# Substitutions in a minibinder against a putative pre-16S rRNA nuclease

The starting design was an 86-residue helical minibinder that lay across strands, loops and neighbouring helices of its target, a putative pre-16S rRNA nuclease from Actinomycetota. All structures were predicted, and every effect was computed from the modelled interface rather than measured.

Target sequence: MRSLGLDIGSRRIGVAISDPLGINASPLEVLQDVDTAALRSYVEEKALQGVDVVVVGLPLTLRGQEGEQARITREYTRIIQEIEGIRVVFWDERLSSAEAARRLREAGRSTRGRMIDAEAAAIILQAYLEYRGRERDGKERNGV

Starting binder: DGNERVPLRDNLYVVSTYFRSQGQPFLAQRLFNRIAQKFGGTGEPEVTMSEVYRVVSRDPDLRESEAEFIRAMSRELRELRRLRAQ

Predicted complex (target, then binder):
Amino acid sequence: MRSLGLDIGSRRIGVAISDPLGINASPLEVLQDVDTAALRSYVEEKALQGVDVVVVGLPLTLRGQEGEQARITREYTRIIQEIEGIRVVFWDERLSSAEAARRLREAGRSTRGRMIDAEAAAIILQAYLEYRGRERDGKERNGV
Amino acid sequence: DGNERVPLRDNLYVVSTYFRSQGQPFLAQRLFNRIAQKFGGTGEPEVTMSEVYRVVSRDPDLRESEAEFIRAMSRELRELRRLRAQ
């Protein structure tokens, strides 16, 4: 089964998808100006294609979220959580985003700017896949 | 104070920050996810640390008592508020 990663912004949603074995995440696309109904239909279609987990990055900052962004995030999470056969995992973006931003800057100060949101989603999803792999192996649980 | 209503985002911030600082990144992420699932999907704008504790106390790796948890989270919340004031 595949996992989907979402980087939810006010106007754009970056999308990433895992391989069928759940080892590697890749950027898939950027959804522009979609509403909650369109996102629901999109995720339902991915579920038919073998997605059973949706990883949602939450961009926590010192200032917190306010207004329209907070409203959008709540509506999107509520809708996705209602979809049968989909398990939602919320991910704290702070640590993953910082390392990822450094790697993106180092790897390619490139013309990939139009896919930055999908690449961010892939970084979030990759961090989740690695976390899940370590939890199954029990290494973190035994070391704390 | 465990009865203070605190924005959900700040509760998430301080829980994740504290447990990561304690060298427990997997616990931090599990608690983060459980809190976000419990309260984020219902549209709750603010919750108390006591409400958060009731959700997270079910995790077998959480060793803090309610009082210890609230003290730790209140300390982290004060630091967060201090950083915002800069």

The binder's helix 2 ran along the target strand spanning Val88 to Asp92. Helix 1 met the target around Arg94 and Leu95, while helix 4 reached Leu62 in a target loop.

## Ala36Glu

Binder Ala36, in helix 2, rested against target Phe90. With glutamate there, computed binding stayed about the same, and the starting design remained the current lead. Glu36 kept that contact, reached target Leu58 and formed a salt bridge with Arg74. The cost of partly burying a charge may have cancelled those gains.

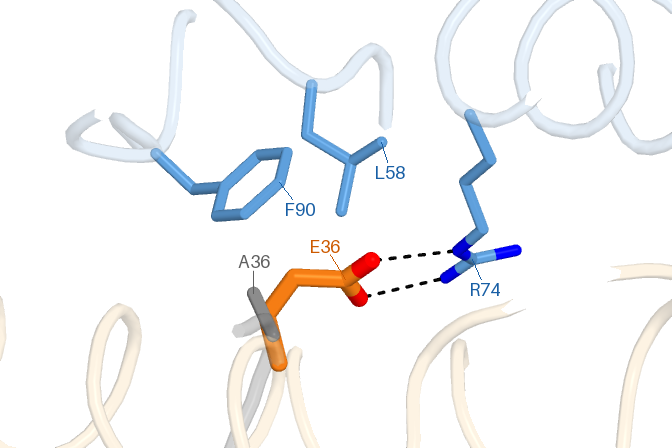
Ala36Glu, with the old side chain in gray, the new one in orange, and target Leu58, Arg74 and Phe90 in blue. Each close-up shows one of several predicted models, with close polar atoms joined by dashes; a bond that most other predictions lack is treated as absent in the text.

## Phe26Trp

Phe26, early in binder helix 2, lay against target Tyr131 and Arg134. The predicted effect of tryptophan was neutral, and it was not kept. Its placement was uncertain, so the model offered no explanation.

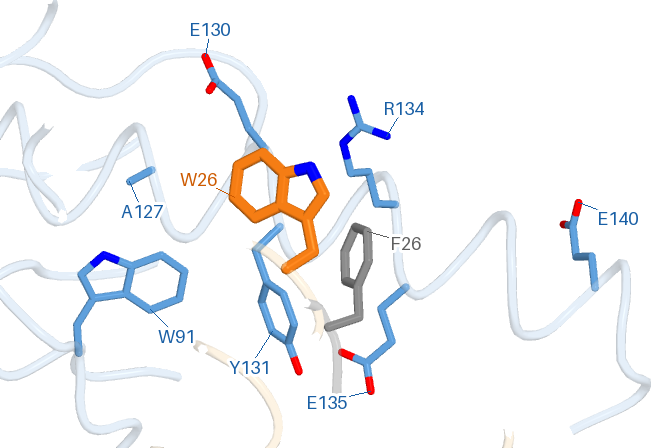
Phe26Trp near target Trp91, Tyr131, Arg134 and Glu135.

## Gln29Met

From helix 2, binder Gln29 hydrogen-bonded to the backbone of target Phe90 and touched Trp91. Methionine was predicted to impair binding and was dropped. No reliable pose emerged, but losing the amide that bonded to the strand was a plausible cause.

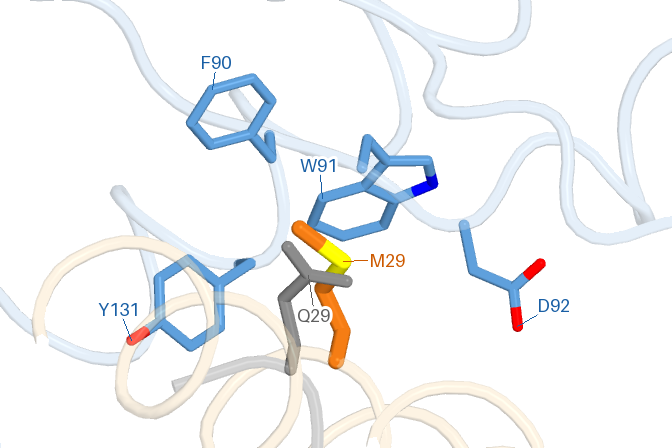
Gln29Met beside target Phe90, Trp91, Asp92 and Tyr131.

## Phe32Val

Binder Phe32, in helix 2, sat among target Leu58, Leu60, Phe90, Trp91 and Asp92. Computed binding went down with valine, so phenylalanine stayed. The variant could not be placed with confidence, though valine was probably too small to fill this largely hydrophobic site.

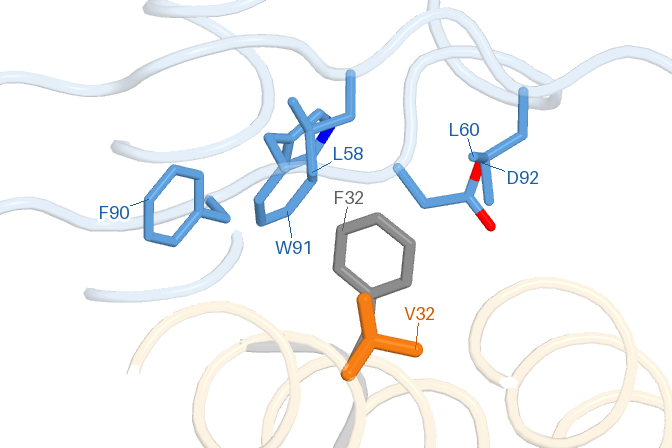
Phe32Val laid onto the earlier design's pose, among target Leu58, Leu60 and Phe90.

## Arg20Glu/Gln37Val/Gly40Leu

Binder Arg20, in helix 1, touched target Leu95. In helix 2, Gln37 bonded to the backbone of target Val88 and leaned on Phe90, while Gly40 only grazed target Arg74. Together the substitutions were predicted to improve binding, and this variant became the current lead.

Glu20 still touched Leu95, and Val37 kept Phe90 while making a backbone hydrogen bond to target Gln81. Leu40 nestled against target Leu58, Arg74, Thr77 and Phe90. Elsewhere, binder Tyr13 gained a backbone hydrogen bond to target Arg94. The added hydrophobic packing was an attractive explanation, but this variant could not separate the three contributions.

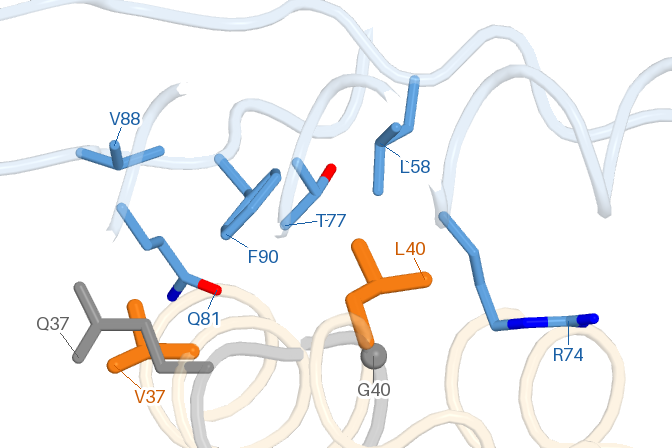
Gln37Val and Gly40Leu with target Leu58, Arg74, Thr77, Gln81, Val88 and Phe90.

## Phe32Tyr

This substitution added a hydroxyl to the binder ring lodged between the target's Leu58, Leu60 and the Phe90 strand. The predicted effect was strongly negative, and the current lead stood. The pose was unreliable, but a polar group may have been costly in such greasy surroundings.

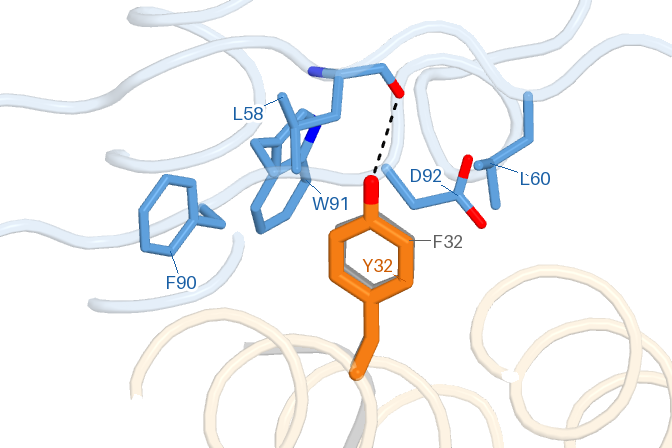
Phe32Tyr among target Leu58, Leu60, Phe90, Trp91 and Asp92.

## Arg30Met

Binder Arg30, in helix 2, had formed a salt bridge with target Glu135 at the start, though in the current lead it only brushed Glu135 and Tyr131. Methionine sent computed binding sharply down and was discarded. The model gave no trustworthy pose. Lost charge attraction may have mattered, although such light contacts hardly explained so large a drop.

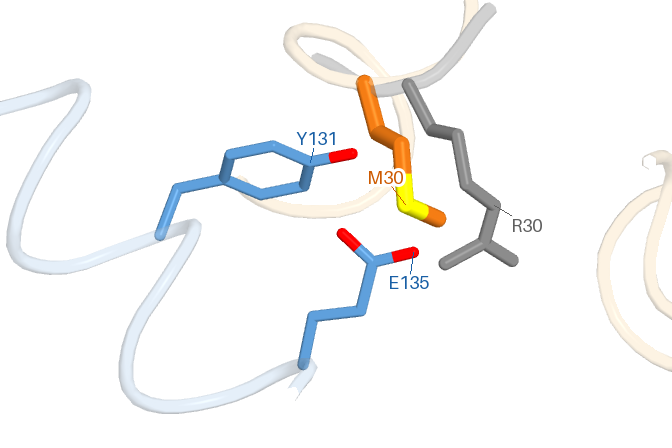
Arg30Met near target Tyr131 and Glu135.

## Gln29Val/Arg30Met/Gly41Asn

All three positions lay in binder helix 2. Gln29 now touched target Trp91 and Leu95 and bonded to the Asp92 backbone. Arg30 skimmed target Tyr131 and Glu135, and Gly41 scarcely reached target Thr77, Arg78 and Gln81. The combination was expected to hurt greatly and was not adopted. Its geometry was uncertain, and since Arg30Met alone had carried a large penalty, the other two could not be judged.

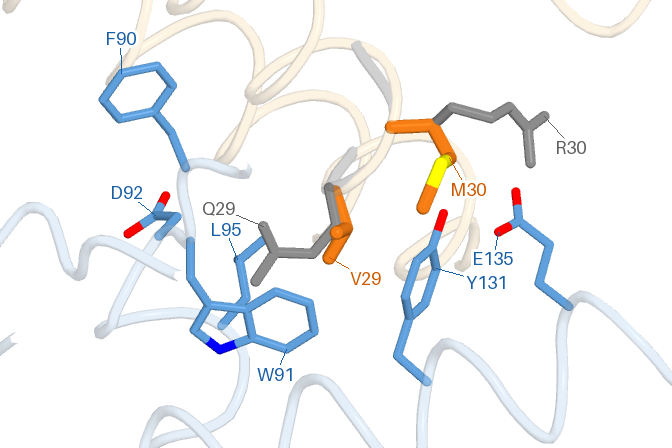
Gln29Val and Arg30Met laid onto the earlier design's pose, near target Trp91, Asp92, Tyr131 and Glu135.

## Arg84His

In helix 4, binder Arg84 bonded to the backbone of target Leu62 and lay against Arg63. Histidine left computed binding essentially unchanged, and arginine was retained. His84 made the same backbone bond and rested on Leu62, suggesting that either side chain could serve this loop.

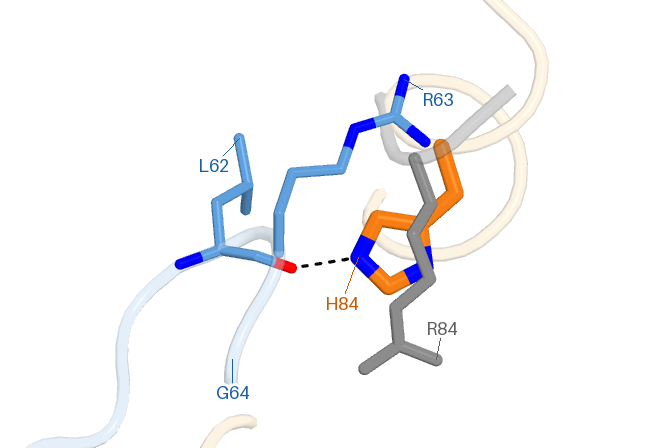
Arg84His beside target Leu62, Arg63 and Gly64.

## Glu20Arg

Binder Glu20, touching target Leu95 from helix 1, was returned to arginine. Computed binding went up, making this the current lead. Arg20 also touched Leu95, while binder Gln29 lost its contact there, so packing did not explain the gain, and longer-range electrostatics might have contributed. The result implied that the earlier improvement had come from Val37, Leu40 or both.

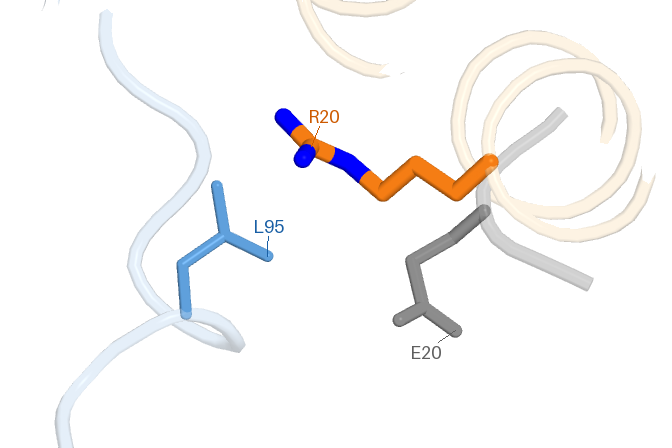
Glu20Arg next to target Leu95.

## Arg30His/Gly41Asn/Leu80Tyr

In the current lead, binder Arg30 again paired with target Glu135, Gly41 lay at the fringe of target Arg78 and Gln81, and Leu80 in helix 4 met target Leu62. The predicted effect of replacing all three was negative, so none was kept. His30 lost the salt bridge and only grazed target Tyr131. Asn41 bonded to target Thr77 and Gln81, and Tyr80 stayed on Leu62. The missing charge pair may have outweighed the new bonds, but no single substitution could be blamed.

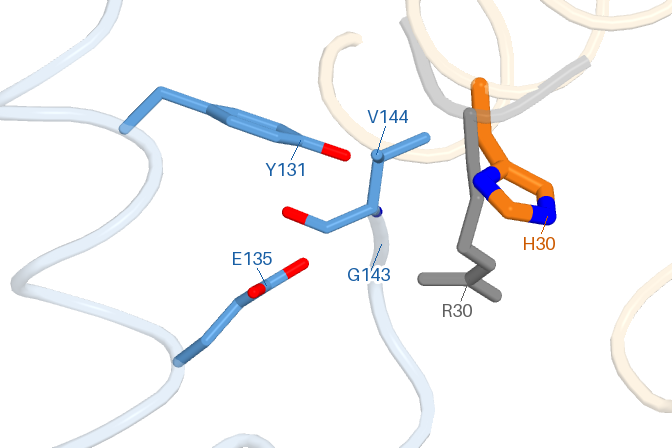
Arg30His near target Tyr131 and Glu135.

## Arg9Phe

Binder Arg9, in helix 1, lay against target Leu60 and Glu66. Phenylalanine was predicted to improve binding greatly and was carried into the current lead. Phe9 settled against target Gln65, and binder Tyr13 gained contact with target Thr61. A neutral ring may have seated helix 1 better against this loop, though these modest changes only partly accounted for the gain.

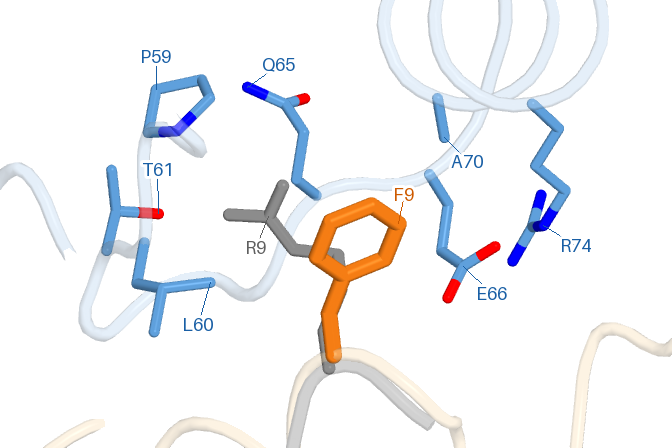
Arg9Phe with target Leu60, Thr61, Gln65 and Glu66.

## Phe32Tyr alongside Phe9

Binder Phe32 still contacted target Leu58, Leu60, Phe90, Trp91 and Asp92 when tyrosine was tried in this background. Computed binding again went far down, and Phe32 stayed. Tyr32 kept the same neighbours, but binder Tyr13 lost its contact with target Leu60 and its backbone bond to Arg94. The hydroxyl had no evident bonding partner and may have disturbed the adjacent packing.

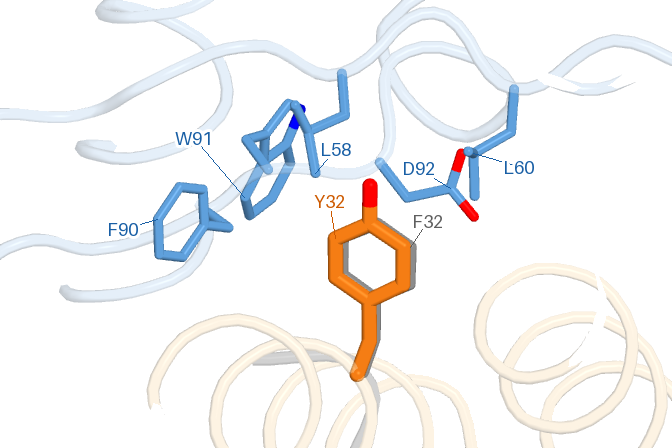
Phe32Tyr with target Leu58, Leu60, Phe90, Trp91 and Asp92.

## Leu80Asp

Binder Leu80 rested on target Leu62 from helix 4. Aspartate was expected to hurt severely and was set aside. Asp80 made no lasting target contact, binder Tyr13 lost target Thr61 and Leu62, and binder Phe32 lost Leu60. A short, charged side chain probably suited Leu62 poorly, and a new salt bridge from binder Asp10 to target Arg63 evidently did not compensate.

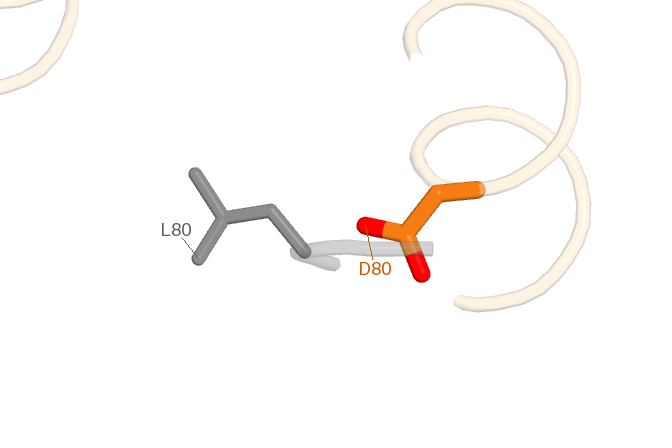
Leu80Asp with the old binder laid onto the new pose and no target residue close enough to draw.

## Leu40Asn

Binder Leu40, in helix 2, fitted among target Leu58, Arg74, Thr77 and Phe90. With asparagine the predicted effect was strongly negative, so leucine remained. Asn40 kept Phe90 and bonded to target Thr77 and Gln81, but no longer reached Leu58 or Arg74. Binder Phe9 picked up those contacts, while binder Tyr13, Phe32 and Leu80 each lost one with the target loop. Hydrogen bonds appeared to be a poor exchange for nonpolar bulk here.

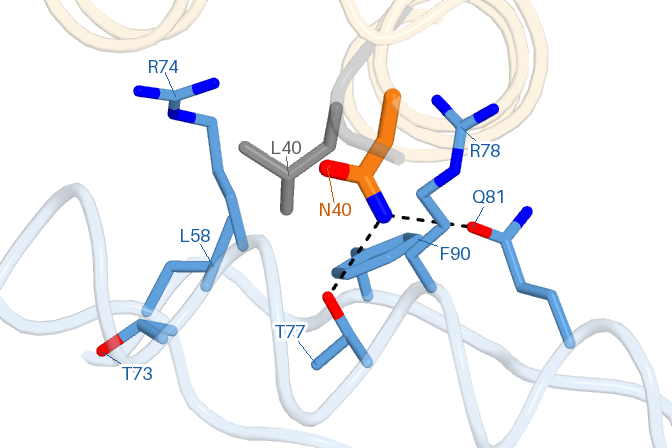
Leu40Asn among target Leu58, Arg74, Thr77, Gln81 and Phe90.

## Ser16Arg

Binder Ser16, in helix 1, hydrogen-bonded to target Asp92 and Arg94. Arginine was predicted to impair binding substantially and was not taken forward. No dependable pose was obtained, but a long cation could have crowded the site and repelled Arg94.

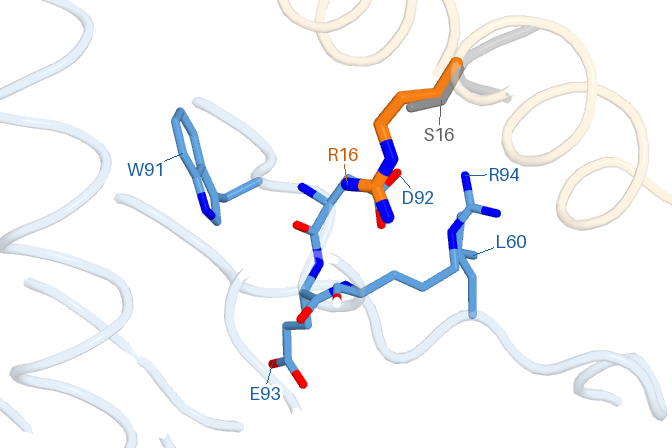
Ser16Arg laid onto the earlier design's pose, near target Asp92, Glu93 and Arg94.

## The final design and what the target favored

The best design was the Arg9Phe variant, which carried Arg9Phe/Gln37Val/Gly40Leu relative to the start. Its computed binding was far better than the starting design's, and its interface was modelled with confidence.

Final binder: DGNERVPLFDNLYVVSTYFRSQGQPFLAQRLFNRIAVKFLGTGEPEVTMSEVYRVVSRDPDLRESEAEFIRAMSRELRELRRLRAQ

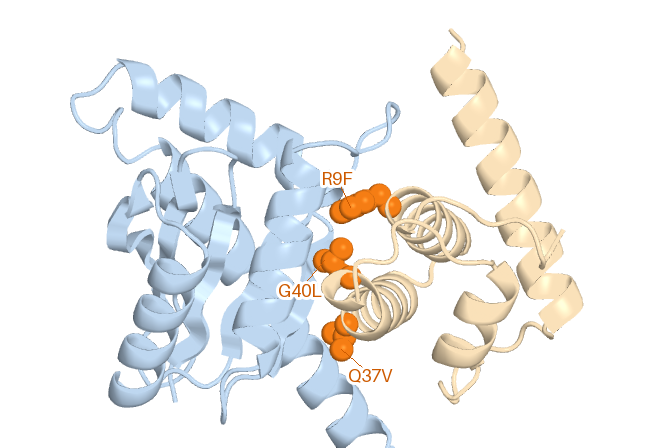
The final complex, with the target in pale blue, the binder in pale orange and the side chains that differ from the start as orange spheres.

The predictions favored a hydrophobic centre on binder helix 2, with phenylalanine at 32 and leucine at 40 covering target Leu58 and Phe90. Valine at 37 accompanied them but was never tested alone. Along the target loop from Leu60 to Gln65, they favored phenylalanine at binder position 9 and leucine at 80. Binder Tyr13 also lay there, though it was never varied.

Around that centre, the preferred binder residues were polar: a small hydrogen-bonding serine at 16, a glutamine at 29 that could bond to the strand backbone, and arginines at 20 and 30, the latter facing target Glu135. Positions 26, 36 and 84 each tolerated the one alternative tried. The predictions argued against shrinking or hydroxylating Phe32, putting short polar or acidic side chains at 40 or 80, placing a bulky cation at 16, and removing the amide at 29 or the positive charge at 30.